Researcher: The target is a DUF6894 domain-containing protein from Methylobacterium, possibly just one domain of it. Its sequence is MSCYYFHFQVGSRLIRDTRGVELAEPGEIINCSEHIAVLLRRRACREPEWKEAIIHVEDKERRFSLFLPIARFAGAIPRLQA

The binder is an antibody Fv, numbered sequentially along each chain. Its starting heavy and light sequences are VH: QVQLVQSGSEVKKPGASVKVSCKASGYTFTNYIISWVRQAPGQGLEWMGWIQIFWGFTKYGNNLQGRVTVTTDTSTATAYMEVRSLTSDDTAVYYCARSNLFLVESGFDVWGQGTLVTVSS VL: DVVMTQSPLSLPVTLGQPASISCRSSQSFVDDSFGSYINWFQQRPGQSPRRLIYKVSNRDSGVPDRFSGSGSGTTFTLKISRVEAEDVGIYYCMQSLFIPFTFGQGTKVEIK

This is the structural model for those sequences.
């Protein structure tokens, strides 16, 4: 239903998601971010600056923004309530 | 009405720690971020760090890692900031400020009244 | 860290005259979401900061329409169309895209 962009902040760099992801429900943002965080943590094993990386999620209309540090996706994380 | 009410002023000696509280009321505490911002006498504002209350995520300013800890008690809707190993350079007014968890780009819409921490020997 | 540089640092103004404050960032924000992440705060003497403008140009609730914000790229401006006595204080810009968030040095507005 809505397009969400998953940008990465690494140090002073911003790596933009120009494609975006169509999500039916806002609750799926956390699920997508968890998947991305697993992949980025693998990169952090070889590139330590990625340990402090932040996923910056925003919607197409820029009425929503969320900052998710990848280091915090270990263990159970409460799901968003719409 | 939405409020952030901070603990009273503190006088500390170098090497001590200080813990400032920030009690929230009038809104759903866990839907927000609490940031801590300090202002040395006659100086500008410095962002010290935040906690995203819903998830417990913290981040700190680059020059403050290791000395600053931000926590919350959600049962009392209270945020805390502790600064350890104080020096005279830490003399400042410390503010808590909130931002909406999903609207971080909009900055801080509500500020606490500030807490003066004076570090002197 | 992203450096935010304000100009001027001291701004004496005559009542009823316009005032303009500039804020320049060390990072370019052209063509991305960064343009949404510039905020302006007012700090009256002896008070906490108060949000005036968010997302470059949006006035906060209760902020008079004599305040306006604009800018893009690396340069952002706060304008007061007609300065009133209650506008005395220090004005700060802040970027809220890169962690850590950073403020300009402040601009002290005084009535001369």
């Amino acid at each position: 239903m809505s397009c969400y962009y998953f940008h990465f902040q690494v140090g002073s760099r911003l790596i933009r998601d120009t494609r975006g992801v169509e999500l039916a429900e806002p609750g799926e943002i956390i699920n997508c971010s968890e998947h991305i965080a697993v992949l980025l943590r693998r990169r952090a094993c070889r590139e330590p600056e990625w340990k402090e990386a932040i996923i910056h999620v925003e919607d197409k209309e820029r009425r929503f923004s969320l900052f998710l540090p990848i280091a915090r996706f270990a263990g159970a994380i409460p799901r968003l309530q719409a | 009405q939405v409020q952030l009410v901070q603990s009273g002023s503190e006088v500390k000696k170098p090497g001590a720690s200080v813990k400032v509280s920030c009690k929230a009321s009038g809104y759903t505490f866990t839907n927000y971020i609490i940031s801590w911002v300090r202002q040395a006498p006659g100086q500008g504002l410095e962002w010290m760090g935040w906690i995203q209350i819903f998830w417990g995520f913290t981040k700190y300013g680059n020059n403050l890692q290791g000395r600053v800890t931000v926590t919350t008690d959600t049962s009392t809707a209270t945020a805390y900031m502790e600064v350890r190993s104080l020096t005279s350079d830490d003399t400042a007014v410390y503010y808590c400020a909130r931002s909406n968890l999903f609207l971080v780009e909009s900055g801080f819409d509500v500020w606490g009244q500030g807490t003066l921490v004076t570090v002197s020997s | 860290d992203v450096v935010m540089t304000q100009s001027p640092l001291s701004l004496p103004v005559t009542l009823g005259q316009p005032a303009s404050i500039s804020c320049r960032s060390s990072q370019s924000f052209v063509d991305d979401s960064f343009g949404s992440y510039i905020n302006w705060f007012q700090q009256r003497p002896g008070q906490s900061p108060r949000r005036l403008i968010y997302k470059v140009s949006n006035r906060d609730s209760g902020v008079p329409d004599r305040f306006s914000g604009s800018g893009s790229g690396t340069t952002f401006t706060l304008k007061i169309s007609r300065v009133e006595a209650e506008d005395v204080g220090i004005y700060y810009c802040m970027q809220s895209l890169f962690i850590p968030f950073t403020f300009g040095q402040g601009t002290k507005v005084e009535i001369k």

Where does it sit?

Modeller: Across the target's strands, including the stretch from Phe64 to Pro69, with loops and helices around the edges. All the structures and binding effects here come from calculation, not experiment. Each round is compared with the current lead, initially the starting design.

Researcher: What does light Phe29Leu do? The phenylalanine, in CDR-L1, has no lasting contact with the target.

Modeller: The predicted effect is strongly negative, and the variant cannot be placed reliably on the target. Direct contacts don't explain this, though the ring may support the shape of its loop.

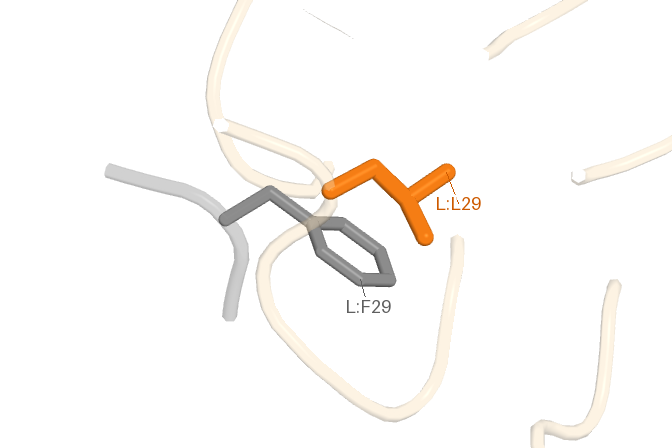
Light Phe29Leu overlaid on the earlier pose, with the old side chain gray and the new one orange; target residues, blue in these close-ups, are too distant to appear. The close-ups each come from a single predicted structure, whose polar contacts are dashed; the description keeps to bonds found in a majority of the models.

Researcher: And heavy Leu101Ile/Leu103Tyr with light Ser96Asp? In CDR-H3, heavy Leu101 rests on target Leu66, and heavy Leu103 grazes target Arg63, Phe64 and Ser65. Light Ser96, in CDR-L3, just brushes target Phe67.

Modeller: Together they have a negative predicted effect, with no dependable binding pose. Altered branching, a bulkier ring or a charge beside a hydrophobic residue could each be responsible, but they can't be separated here.

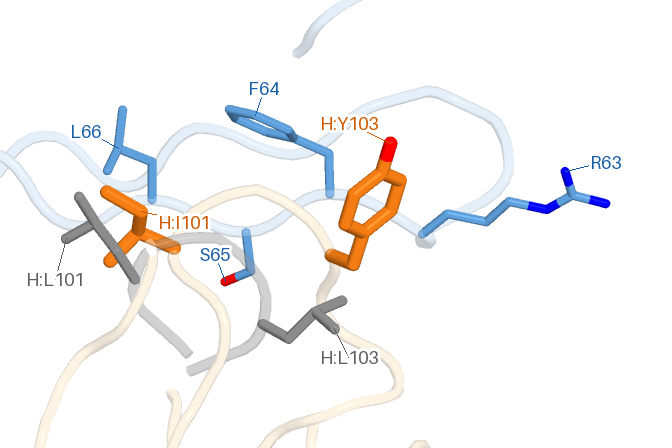
Heavy Leu101Ile/Leu103Tyr beside target Arg63, Phe64, Ser65 and Leu66.

Researcher: What about light Phe98Tyr? That CDR-L3 ring lies against target Ser12 and Leu14.

Modeller: The predicted effect is negative, and the pose becomes uncertain. Tyrosine adds only a hydroxyl, so this spot may have little room for extra length or polarity.

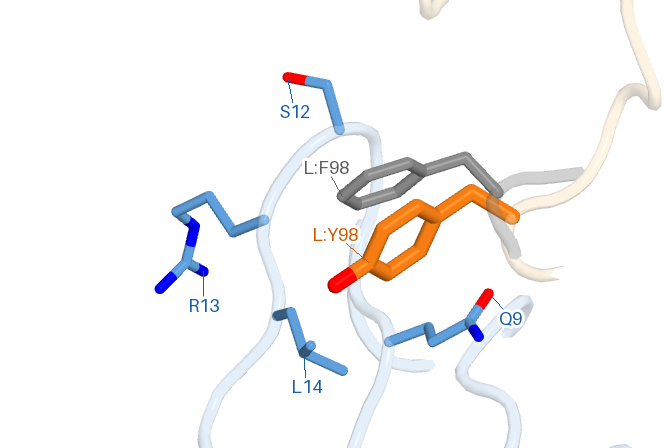
Light Phe98Tyr overlaid on the earlier pose, near target Gln9, Ser12, Arg13 and Leu14.

Researcher: How does light Asp31Ser fare? The aspartate, in CDR-L1, only skims target Arg16.

Modeller: It has a large positive predicted effect and becomes the current lead. Serine also just skims that arginine. Elsewhere, heavy Lys59 gains contact with target Ile54, while heavy Phe57 leaves target Arg72 and light Phe98 leaves target Ser12. These shifts don't readily explain the gain. Perhaps the loop settles better without a charge that had no firm partner.

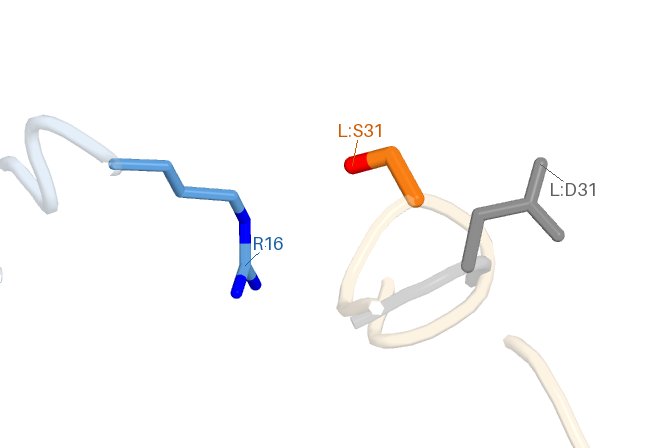
Light Asp31Ser beside target Arg16.

Researcher: With light Ser31 in place, what does heavy Phe57Leu do? This CDR-H2 residue covers target Ile54, Leu68 and Pro69.

Modeller: Here the predicted effect is large and negative. No trustworthy pose emerges, so the cause is unclear. Leucine's branched shape may fit poorly, even though it keeps the position hydrophobic.

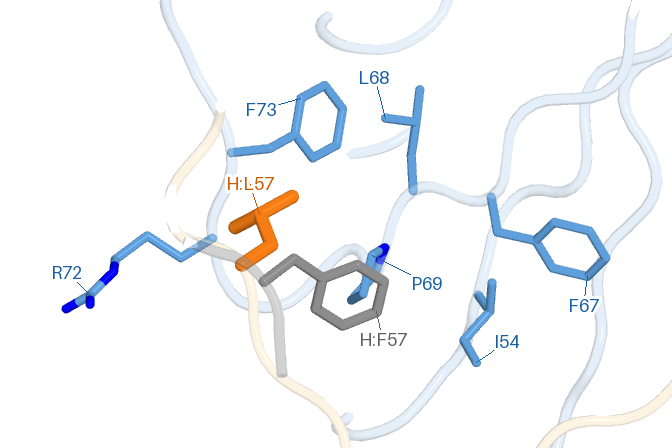
Heavy Phe57Leu near target Ile54, Leu68, Pro69 and Arg72.

Researcher: And heavy Gln52Trp, also in CDR-H2? The glutamine hydrogen-bonds to the backbone of target Phe67.

Modeller: A strongly negative effect is predicted, without a settled pose. The bulky, rigid indole probably cannot reproduce the amide's hydrogen bond and may crowd the target strand.

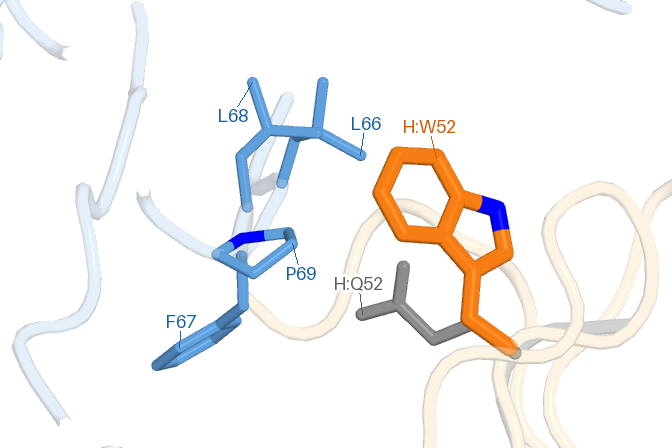
Heavy Gln52Trp overlaid on the earlier pose, beside target Leu66, Phe67, Leu68 and Pro69.

Researcher: What happens with heavy Phe102Met? This CDR-H3 ring nestles among target Phe64, Leu66, Pro78 and Leu80, and its backbone pairs with that of target Ser65.

Modeller: The predicted effect is negative. Methionine keeps the backbone bond and still meets target Phe64 and Leu80, but loses Leu66 and Pro78. Heavy Phe57 also slips off target Leu68. A slender, flexible side chain seems to fill this hydrophobic patch less well.

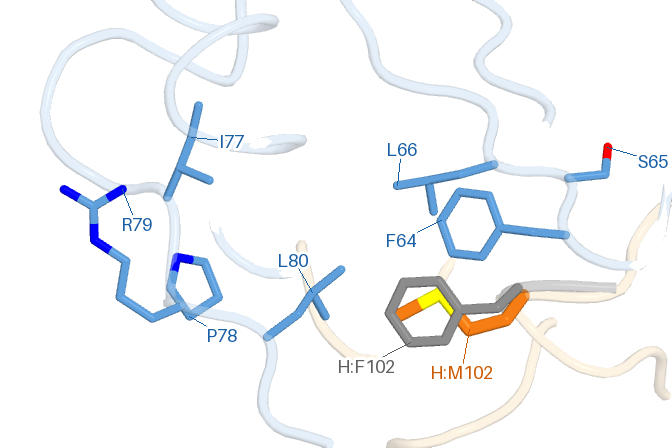
Heavy Phe102Met among target Phe64, Ser65, Leu66, Pro78 and Leu80.

Researcher: What of light Asp32Gln, in CDR-L1? The aspartate holds no consistent target contact in the current lead.

Modeller: Its predicted effect is strongly negative. The glutamine's backbone does hydrogen-bond to target Arg62, and light Phe34 and heavy Phe57 reach target Leu14 and Arg72, respectively. However, heavy Leu103 loses its backbone bond with target Ser65. That loss may matter, as may removing a negative charge near target Arg16 and Arg62.

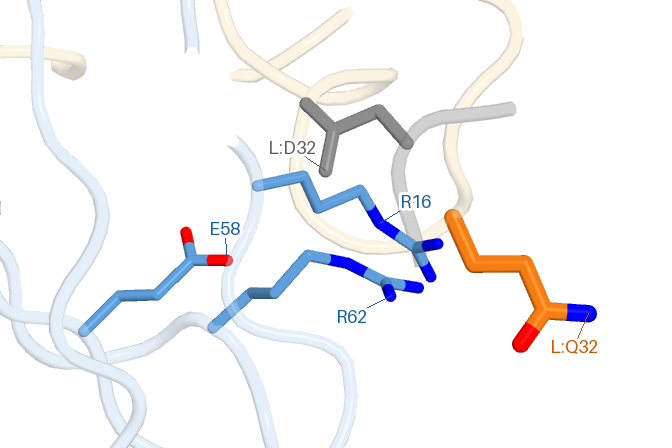
Light Asp32Gln near target Arg16, Glu58 and Arg62.

Researcher: Take heavy Phe54Leu/Leu101Pro/Phe102Asn. Heavy Phe54, in CDR-H2, touches target Ala76 and Pro78. Heavy Leu101 meets target Leu66, and heavy Phe102 occupies the hydrophobic patch beside it.

Modeller: The combination has a large negative predicted effect and no convincing pose. Proline could distort CDR-H3, and asparagine is a poor match for a greasy surface, but no single substitution can be blamed.

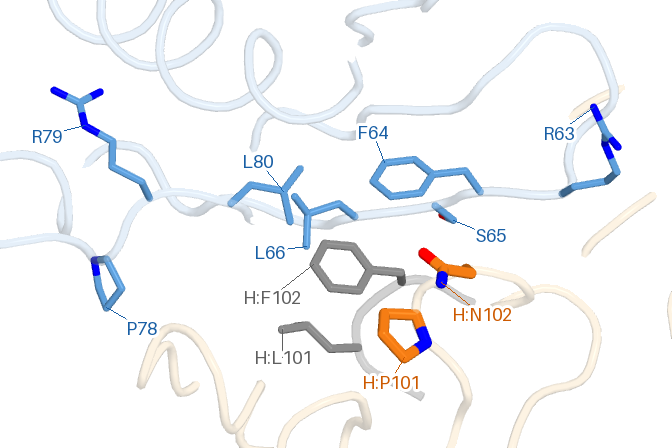
Heavy Leu101Pro/Phe102Asn near target Phe64, Ser65, Leu66, Pro78 and Leu80.

Researcher: And heavy Leu103Phe alone? The leucine's contact is a backbone-to-backbone hydrogen bond with target Ser65.

Modeller: For that, the predicted effect is negative. The ring leans on target Arg63 and Phe64, but the backbone bond disappears. Accommodating it may pull the loop away from the strand, at a cost the new packing doesn't repay.

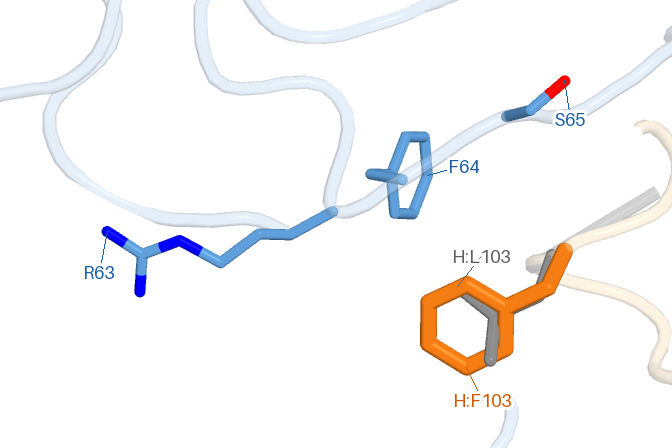
Heavy Leu103Phe beside target Arg63, Phe64 and Ser65.

Researcher: What about heavy Phe57Ser/Phe102Tyr with light Leu97Tyr? Heavy Phe57 covers target Ile54, Leu68 and Pro69, and heavy Phe102 sits in the patch around target Leu66. The backbone of light Leu97, in CDR-L3, hydrogen-bonds to target Gln9.

Modeller: The predicted effect is strongly negative, leaving the pose unresolved. Serine removes most of a packing side chain, and either tyrosine might crowd its surroundings. Their individual shares are unknown.

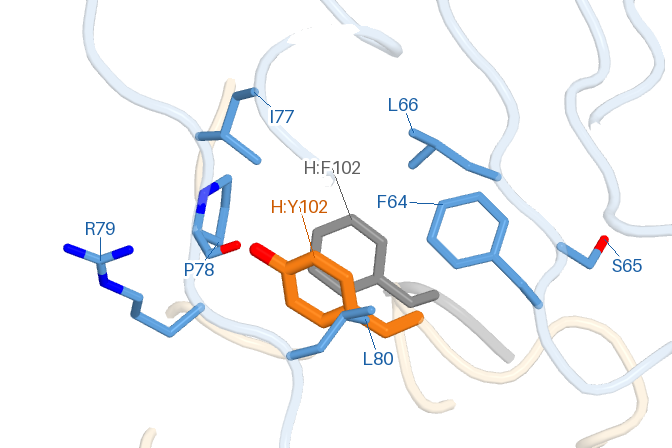
Heavy Phe102Tyr overlaid on the earlier pose, near target Phe64, Leu66, Pro78 and Leu80.

Researcher: What does heavy Gly107Arg do? This CDR-H3 glycine makes no regular contact with the target.

Modeller: The predicted effect is large and positive, so it joins light Ser31 in the current lead. Arginine lies against target Ser65 and hydrogen-bonds to its backbone. Heavy Leu103 and Glu105 give up contacts with that serine, while heavy Val104 leaves target Phe67 to touch target Arg63 and pair with its backbone. Heavy Phe57 regains target Arg72. The long hydrogen-bond donor apparently reaches a strand that glycine cannot, letting the loop reseat.

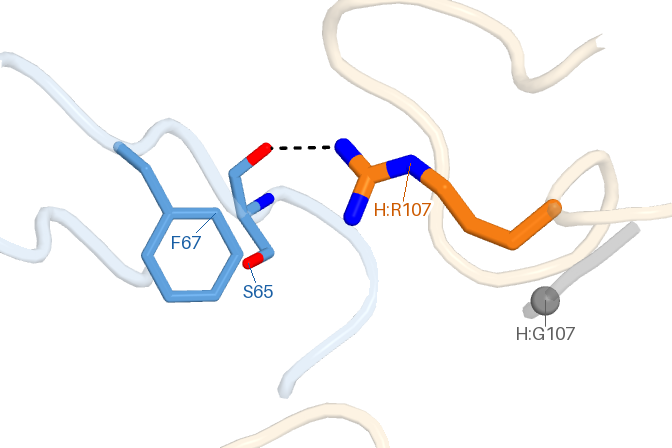
Heavy Gly107Arg beside target Ser65 and Phe67, with the old binder overlaid on the new pose.

Researcher: From there, how does light Leu97Glu fare? The leucine's backbone still hydrogen-bonds to target Gln9.

Modeller: The predicted effect is about neutral, and the current lead stays. Glutamate forms salt bridges with target Arg16 and Arg62 in place of that bond, and CDR-L1 picks up contacts nearby. But light Asp32 loses the salt bridge it now has with target Arg62, light Ser33 leaves that arginine, and heavy Arg107 stops packing against target Ser65. The gains and losses seem to cancel.

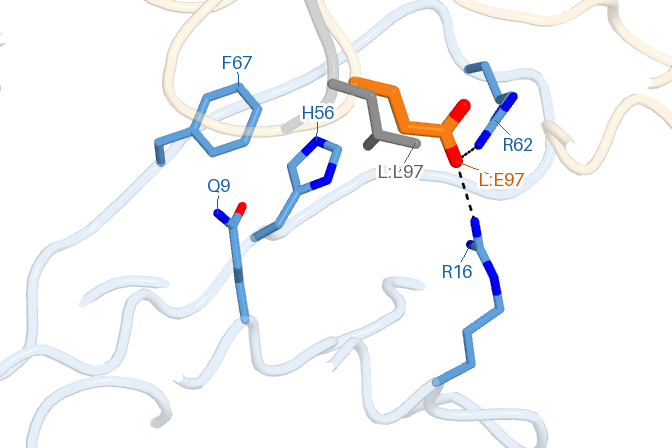
Light Leu97Glu near target Gln9, Arg16 and Arg62.

Researcher: And heavy Val104Ile with light Gln27Leu/Phe98Leu? Heavy Val104 touches target Arg63 and pairs with its backbone. Light Gln27, in CDR-L1, grazes target Ser12, and light Phe98 rests on target Leu14.

Modeller: The predicted effect is positive, and all three enter the current lead. Heavy Ile104 keeps the backbone bond and spreads along target Arg62 through Ser65. Light Leu98 meets target Gln9 as well as Leu14, while light Leu27 has no lasting contact. Light Asp32 and Tyr37 gain hydrogen bonds to target Arg62 and His56, respectively. Light Lys55 loses one to target Glu61, and light Leu97 trades target Gln9 for Leu14. Closer aliphatic packing is a plausible reason, but the credit belongs to the set.

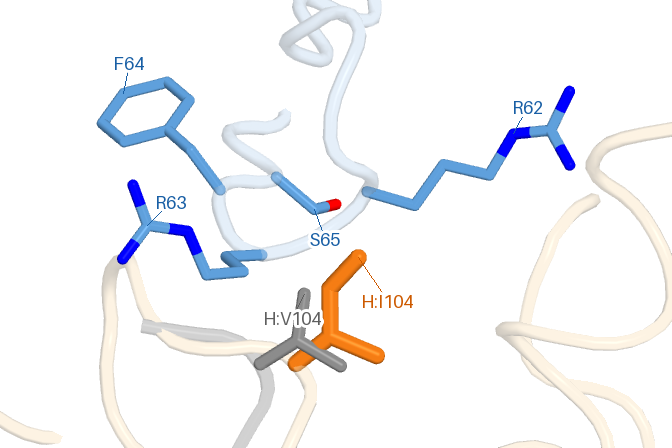
Heavy Val104Ile along target Arg62, Arg63, Phe64 and Ser65.

Researcher: What about heavy Phe102Leu? The ring now contacts target Phe64 and Leu66, with its backbone still bonded to target Ser65.

Modeller: Essentially no effect is predicted, so the phenylalanine stays. Leucine keeps the backbone bond and target Leu66, and exchanges target Phe64 for Leu80. Heavy Leu103 takes up target Phe64 and heavy Trp55 reaches target Pro78, though heavy Arg107 loses a hydrogen bond to target Ser65. Covering target Leu66, which methionine failed to do in an earlier lead, may matter more than aromaticity.

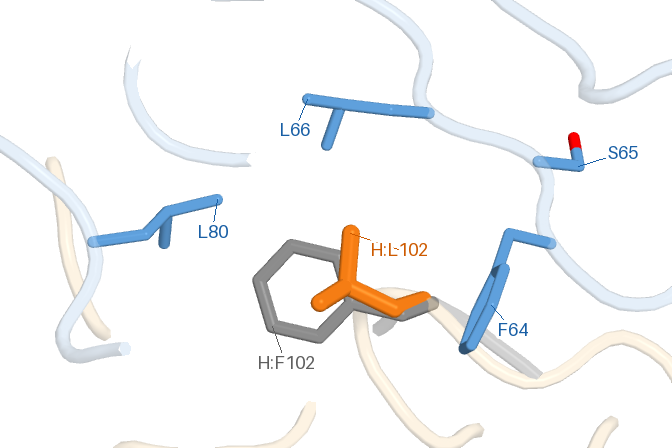
Heavy Phe102Leu beside target Phe64, Ser65, Leu66 and Leu80.

Researcher: And heavy Phe57Gln? The ring now lies against target Leu68, Pro69 and Arg72.

Modeller: The predicted effect is roughly neutral, leaving the current lead unchanged. Glutamine loses target Leu68 and Pro69, but stays against Arg72 and hydrogen-bonds to its backbone, while heavy Trp55 gains target Pro78. The polar bond may offset the lost packing. Leucine can't offer that bond, although it was also judged in a different lead.

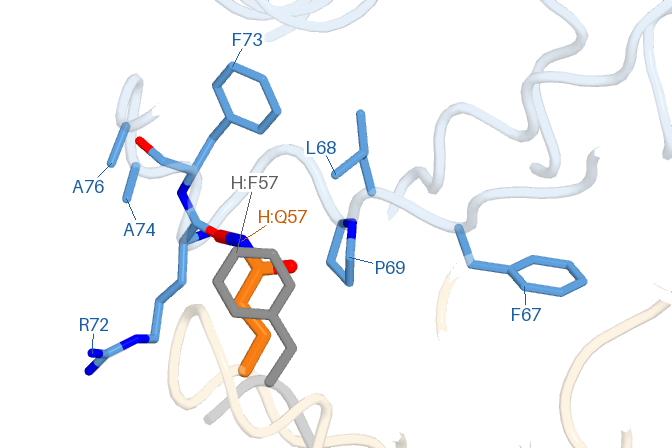
Heavy Phe57Gln near target Leu68, Pro69 and Arg72.

Researcher: Which design is best overall?

Modeller: The one with heavy Val104Ile/Gly107Arg and light Gln27Leu/Asp31Ser/Phe98Leu. Relative to the start, the predicted effect is strongly positive, and the interface is modelled with confidence. Its sequences are VH: QVQLVQSGSEVKKPGASVKVSCKASGYTFTNYIISWVRQAPGQGLEWMGWIQIFWGFTKYGNNLQGRVTVTTDTSTATAYMEVRSLTSDDTAVYYCARSNLFLIESRFDVWGQGTLVTVSS VL: DVVMTQSPLSLPVTLGQPASISCRSSLSFVSDSFGSYINWFQQRPGQSPRRLIYKVSNRDSGVPDRFSGSGSGTTFTLKISRVEAEDVGIYYCMQSLLIPFTFGQGTKVEIK

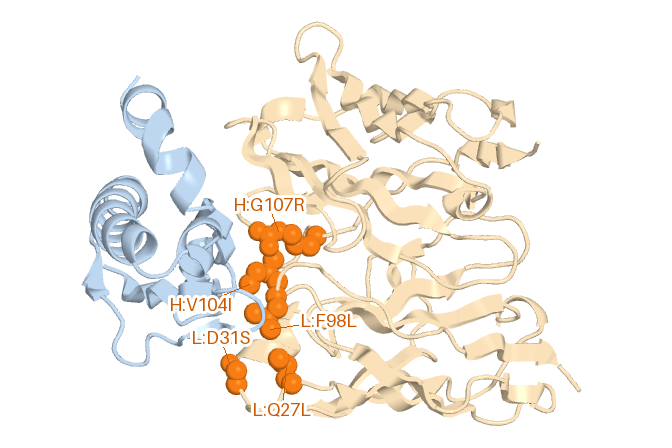
The whole final complex, with the target pale blue, the binder pale orange and side chains that differ from the start as orange spheres.

Researcher: So what does this target want from a binder?

Modeller: The predictions favor hydrogen bonds along target Arg63 to Phe67, backed by hydrophobic packing. That means glutamine at heavy 52, arginine at heavy 107, and backbone pairing from heavy 102 and 104. Heavy 102 suits phenylalanine or leucine over target Leu66, and heavy 57 accepts phenylalanine or glutamine beside target Arg72. Isoleucine at heavy 104 and leucine at light 98 are favored as part of a set.

Around these, heavy Trp50 and Trp55 cover hydrophobic target surface, heavy Lys59 pairs with target Glu52, and light Tyr37 bonds to target His56 and Glu58, though none is varied here. In CDR-L1, the predictions favor phenylalanine at light 29, a small neutral serine at light 31 and aspartate at light 32, facing target Arg62.

They disfavor larger rings at heavy 52, heavy 103 and light 98, methionine at heavy 102, and leucine at heavy 57 or light 29. They also caution against adding contacts that merely displace existing ones, and against assuming that a residue without target contacts is free to change.